# A minibinder against a putative pre-16S rRNA nuclease

The target was the putative pre-16S rRNA nuclease of a Gammaproteobacteria bacterium.

Target sequence: MKQPAGGAPRGTLLAFDYGSRRIGVAVGELSPPTASAFATIGARNGQPQWEQLDQLIEEWRPVALIVGIPHHADGSESPVGAAAREFGAALEQHYSLPIHFVDESLTSRQADAELREKRKRGMLRRRVRRDDSDRIAARLILESWLARNTEQS

Starting binder sequence: QEARFTPMSDAELRARIEQFADRARRILRRARRRKEEAGEDSDEAEELKGYIQQLKFHFYNILKQFYEYAERQNNEELMELILRLEEKFLDQ

All structures and binding outcomes described here were computed, not measured.

## Helix 1 and helix 2

Trial 1 made the swaps R16L + R23K, and the design was predicted to bind far better than the start. On the binder's helix 1, R16 had hydrogen-bonded to the backbone of target S31, but its positive charge sat close to target R10. L16 rested against both residues without that repulsion. K23 kept the arginine's hydrogen bond to target T12 and added one to the backbone of target W60, while binder Y51 gained one to target E59. Relief of the charge clash probably contributed, although neither swap was tested alone. This design became the parent sequence.

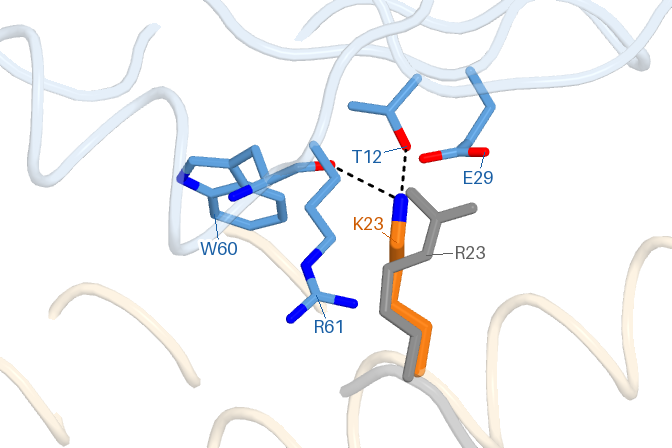
R23K beside target T12, E29, W60 and R61, with the old side chain in gray, the new one in orange and target residues in blue. Here and below, any dashes link polar atoms that lie close in one sampled model; the text goes by what most predictions agree on, which may be fewer bonds.

In trial 2, F20A + Q65M was predicted to bind far worse than the parent sequence. Binder F20 had lain against target E29, and Q65, on helix 2, had touched target T34 and hydrogen-bonded to the backbone of A35. Alanine lacks the ring and methionine lacks the amide, so either could have been costly. The variant could not be placed reliably on the target, and both swaps were dropped.

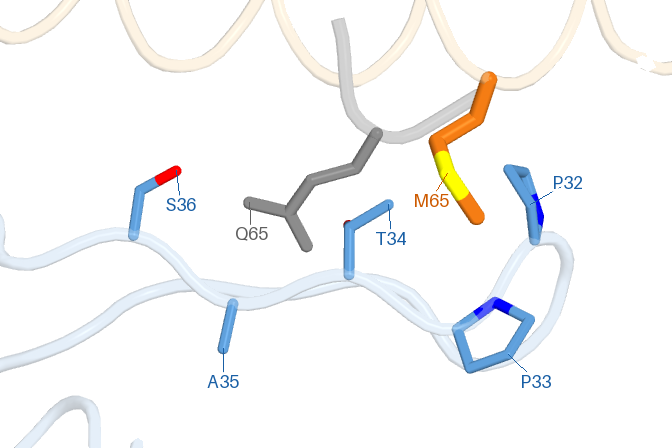
Q65M beside the target stretch from P32 to S36.

Trial 3, F59M + F66N, also gave far worse predicted binding and was discarded. These helix 2 rings had covered separate patches, F59 on target W60 and F66 on target E29, P32 and T34. M59 found no lasting contact, and N66 only grazed P32 and T34. The binder shifted, and its Y69 came off target P32. Loss of nonpolar contact is the likely cause, though the blame cannot be divided between the swaps.

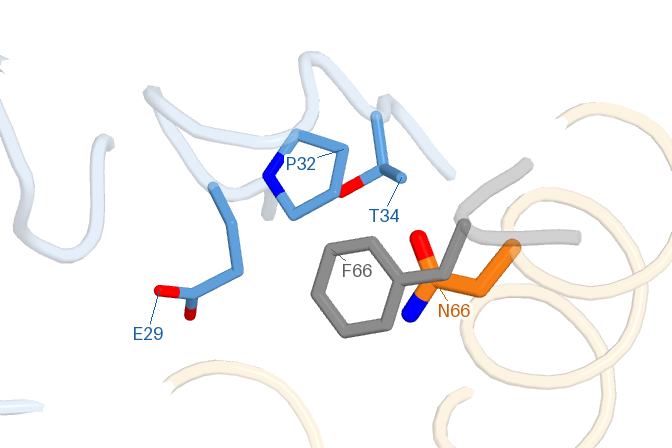
F66N with target E29, P32 and T34.

With M8Y + Q65M in trial 4, the design was predicted to bind far worse. In the binder's N-terminal loop, M8 had touched target A8 and P32, whereas Y8 touched A8 and S31. M65 lay against target P32 and T34 but lacked the hydrogen bond to A35. The binder moved, separating its F20 from target E29 and its H58 from target F38, and bringing its R26 near the like charge of target R61. Q65M had now appeared in two poor designs, which cast suspicion on it without isolating it. Neither swap was kept.

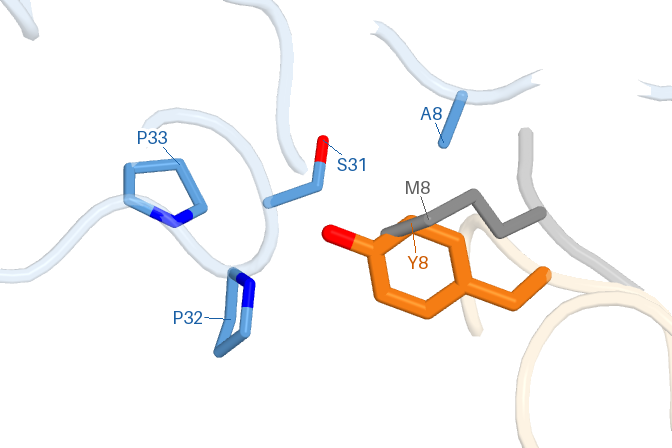
M8Y with target A8, S31, P32 and P33.

Trial 5 combined E2Q + K23I, and predicted binding was again far worse. Binder E2 had only brushed target R148 and N149, while K23 had made hydrogen bonds to target T12 and W60 that an isoleucine side chain cannot form. That made K23I the likelier culprit, but there was no trustworthy model of the new complex to check against. The parent sequence stayed as it was.

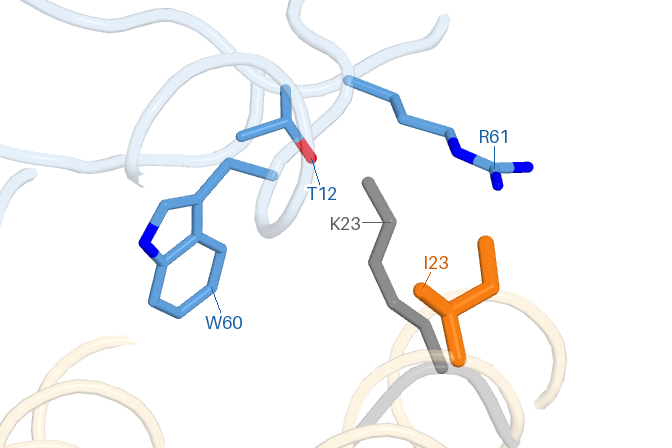
K23I, laid onto the parent sequence's pose, with target T12, W60 and R61.

## The binder's N-terminal loop and the start of helix 1

Trial 6 was the single swap Q19E, predicted to bind better. Binder Q19 had hydrogen-bonded to target R10, and glutamate, nearly the same shape but negatively charged, turned this into a salt bridge. Binder K23 also gained a salt bridge to target E29, and binder E12 a hydrogen bond to the backbone of target A8. The hydrogen bonds from K23 to target W60 and from binder H58 to target S36 were lost. Charge pairing apparently outweighed those losses, and E19 was carried forward.

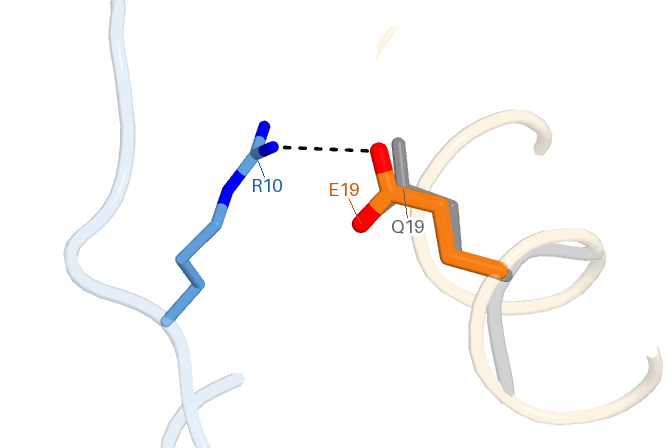
Q19E with target R10.

In trial 7, Q1S + M8F was predicted to bind better than the updated parent sequence. Binder position 1 made no stable contact in either form. F8 kept methionine's contacts with target A8 and P32 and extended them to S31 and P33, as suits a flat ring beside prolines. Binder Y69 also settled against target P33 and hydrogen-bonded to its backbone, while binder E12 lost its bond to A8. The contacts pointed to M8F as the useful swap, although it was not tested alone. Both joined the parent sequence.

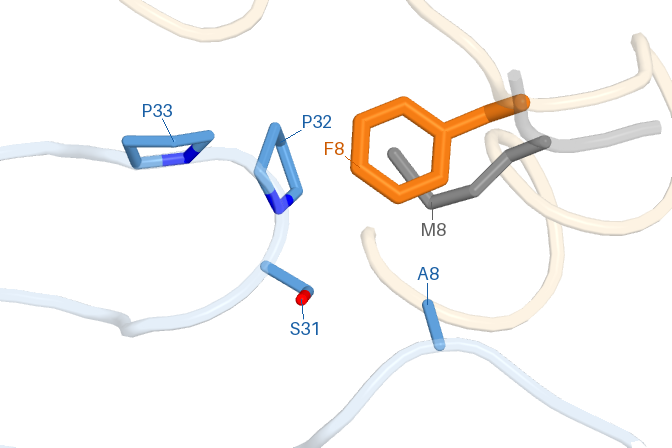
M8F with target A8, S31, P32 and P33.

P7N, in trial 8, left predicted binding about the same. The binder's proline had only skimmed target E151, and asparagine held no regular contact, so there seemed little at stake. The swap was not kept.

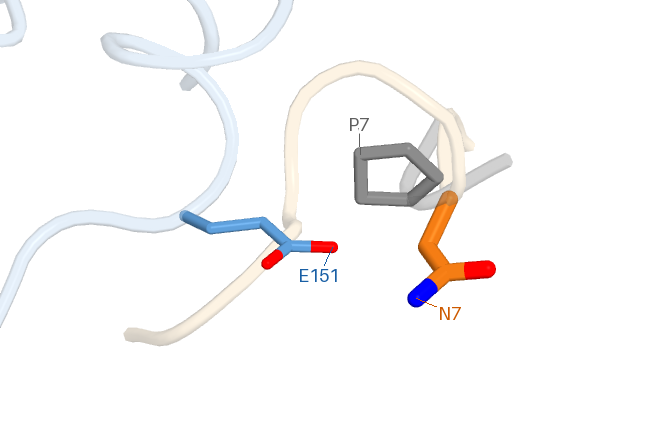
P7N with target E151.

Trial 9, R4A, was likewise predicted to bind about as well as the parent sequence. Neither side chain engaged the target consistently, which suggested that this charge in the binder's loop was dispensable. R4 stayed.

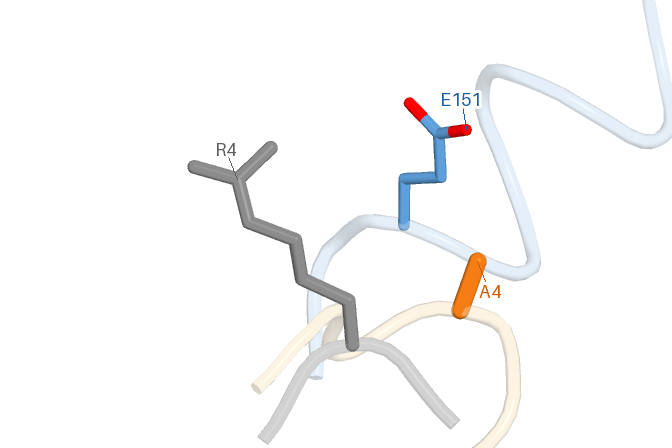
R4A with target E151, the old binder laid onto the new pose.

Trial 10 introduced L16M, with no real change in predicted binding. Methionine lay against target R10, S31 and P32 just as leucine had, so the site appeared to accept either nonpolar chain. Elsewhere, binder R4 reached target E151 and binder R26 approached the like charge of target R61. Leucine was retained.

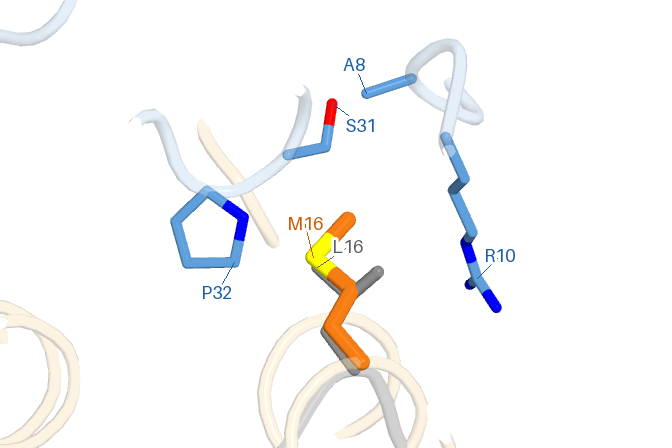
L16M with target A8, R10, S31 and P32.

## The helices along the target's strands and proline loop

In trial 11, I62T + F66V was predicted to bind worse. T62 still touched target T34, as isoleucine had, but V66 scarcely reached target P32, where the ring had covered both P32 and T34. Binder Y69 lost its contact with P32 and its hydrogen bond to P33. Binder F5 moved onto P32 and T34, evidently without compensating. Valine may have been too short, though the added polarity at position 62 could also have mattered. The pair was rejected.

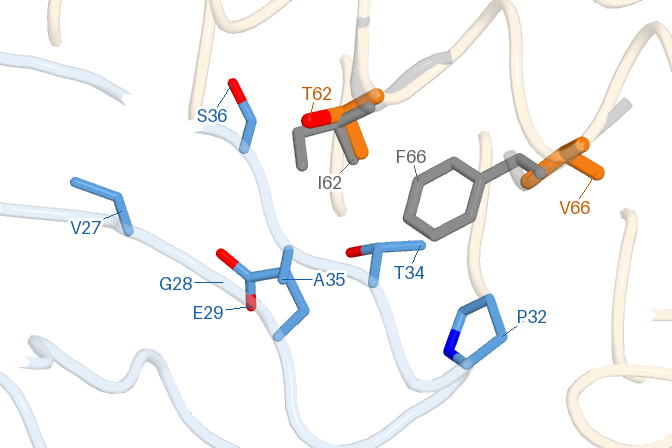
I62T + F66V with target V27 to E29, P32 and T34 to S36.

E12G, in trial 12, made little difference to predicted binding. Binder E12 had been in only glancing contact with target G7 and A8, and glycine held no contact, consistent with a peripheral position. The parent sequence was unchanged.

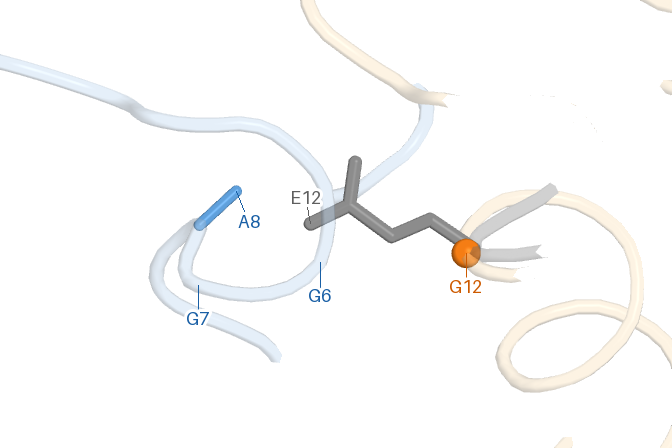
E12G with target G6, G7 and A8.

Trial 13 paired K23I + I27V, and the design was predicted to bind far worse. Binder K23 had been hydrogen-bonded to target T12 and salt-bridged to target E29, while I27 had leaned on target E59 and W60. No dependable binding arrangement emerged for the variant. The same had happened with K23I in trial 5, strengthening the inference that this site needs a polar side chain, although shortening I27 may have contributed. Both swaps were dropped.

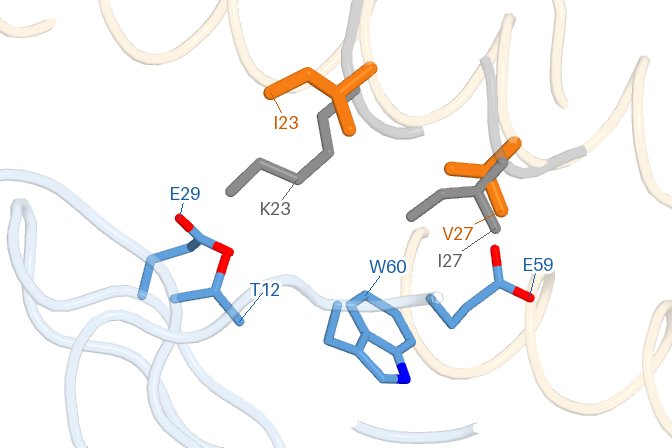
K23I + I27V, laid onto the parent sequence's pose, with target T12, E29, E59 and W60.

For L16T + Q54H in trial 14, the prediction was far worse binding. T16 stayed against target P32 and hydrogen-bonded to the backbone of S31, but gave up leucine's contact with target R10. On helix 2, H54 reproduced glutamine's contact with target F38 and its hydrogen bond to that residue's backbone. Binder Y51 and Y69 lost their hydrogen bonds to target E59 and P33, while binder H58 regained its bond to target S36. Reduced nonpolar coverage at position 16 is a plausible reason, but the histidine cannot be cleared. Neither was kept.

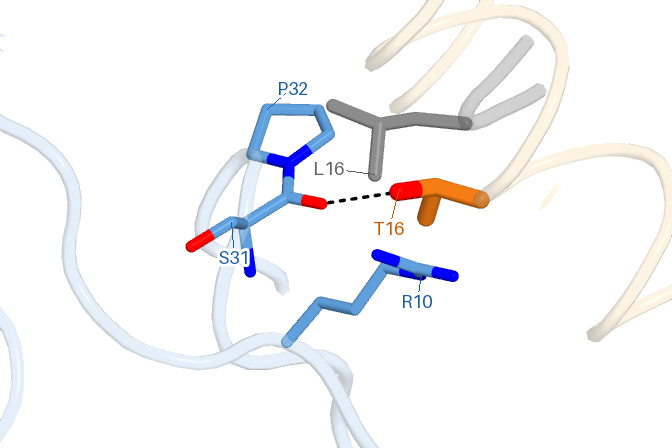
L16T with target R10, S31 and P32.

Trial 15 made L55F alone and was predicted to bind far worse. Like leucine, phenylalanine sat against target F38 and W60, and binder H58 and I62 even gained contacts with target S36. The contacts therefore did not explain the result. The ring may have fitted poorly beside two target aromatics, but that is conjecture. L55 stayed.

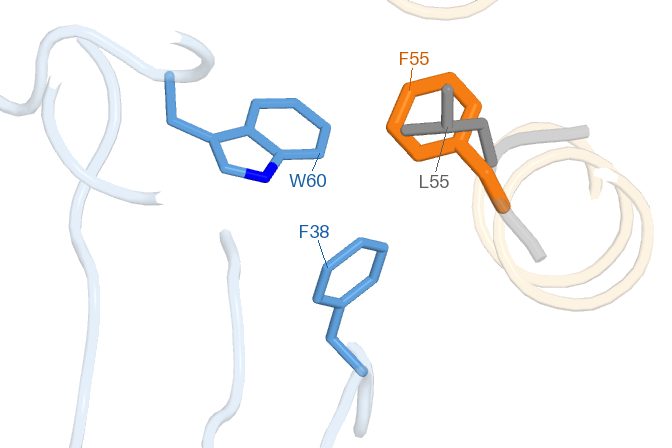
L55F with target F38 and W60.

In trial 16, E12Q + F66L was predicted to bind much like the parent sequence. Q12 lost glutamate's marginal contacts with target G7 and A8. L66 held on to target P32 but not T34, binder I62 spread onto target A35 and S36, and binder F20 left target E29. Unlike asparagine and valine, leucine seemed able to cover the proline adequately, so an aromatic ring was apparently not essential at position 66. The swaps were not carried forward.

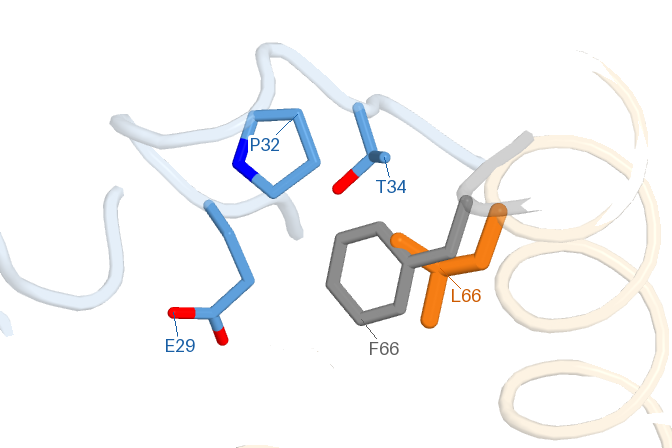
F66L with target E29, P32 and T34.

## The rim near the target's termini

Trial 17, E12D + L16Q, gave worse predicted binding and was set aside. D12 remained marginal, just brushing target A8. Q16 touched target R10 and S31 but no longer P32, and binder F8 also lost that proline. Binder Y69 lost its hydrogen bond to target P33, and K23 traded its salt bridge with target E29 for a bond to the W60 backbone. Since position 12 had tolerated other swaps, the polar glutamine at 16 was the likelier cause.

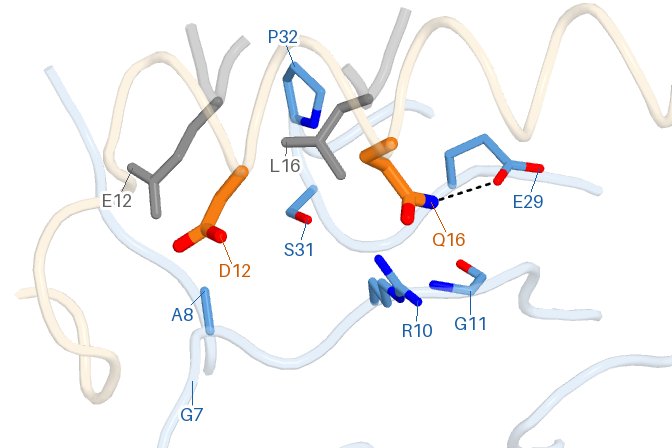
E12D + L16Q with target G7, A8, R10, S31 and P32.

With R4I + F5W in trial 18, predicted binding was essentially unchanged. Neither original binder residue had held a stable contact in the parent sequence. I4 only grazed target Q152 and W5 found no regular partner, so the added nonpolar surface seemed to go unused. Neither swap was adopted.

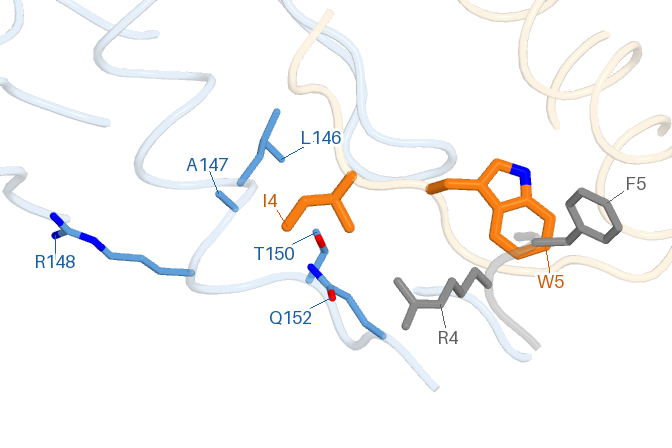
R4I + F5W with target L146, A147, R148, T150 and Q152, the old binder laid onto the new pose.

## The interface as a whole

The best design came from trial 7 and carried Q1S + M8F + L16 in place of R16, together with Q19E + R23K. It was predicted to bind far better than the start, with a confidently modelled interface.

Final binder sequence: SEARFTPFSDAELRALIEEFADKARRILRRARRRKEEAGEDSDEAEELKGYIQQLKFHFYNILKQFYEYAERQNNEELMELILRLEEKFLDQ

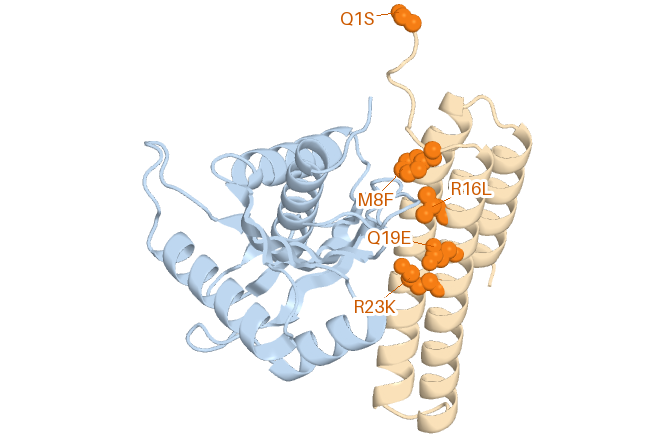
The final complex, with the target in pale blue, the binder in pale orange and side chains that differ from the start as orange spheres.

The predictions favored nonpolar coverage of the target loop from S31 to P33, supplied by binder F8, L13, L16, F66 and Y69. Leucine or methionine served at position 16, and phenylalanine or leucine at 66. Around target F38 and W60, the binder presented I27, Y51, Q54, L55, H58 and F59, with leucine strongly preferred to phenylalanine at 55.

Beside these patches, the favored designs matched the target's polar groups: an acid at binder 19 for target R10, lysine at 23 for target T12 and E29, and glutamine at 65 for the backbone of target A35. Of these, only the acid was tested alone. Swaps at binder positions 4, 5, 7 and 12 offered no predicted gain.

The predictions argued most directly against phenylalanine at 55. On the weaker evidence of paired swaps, they also discouraged a positive or polar side chain at 16, a nonpolar one at 23 or 65, a short one at 66, and removal of the rings at 20 and 59.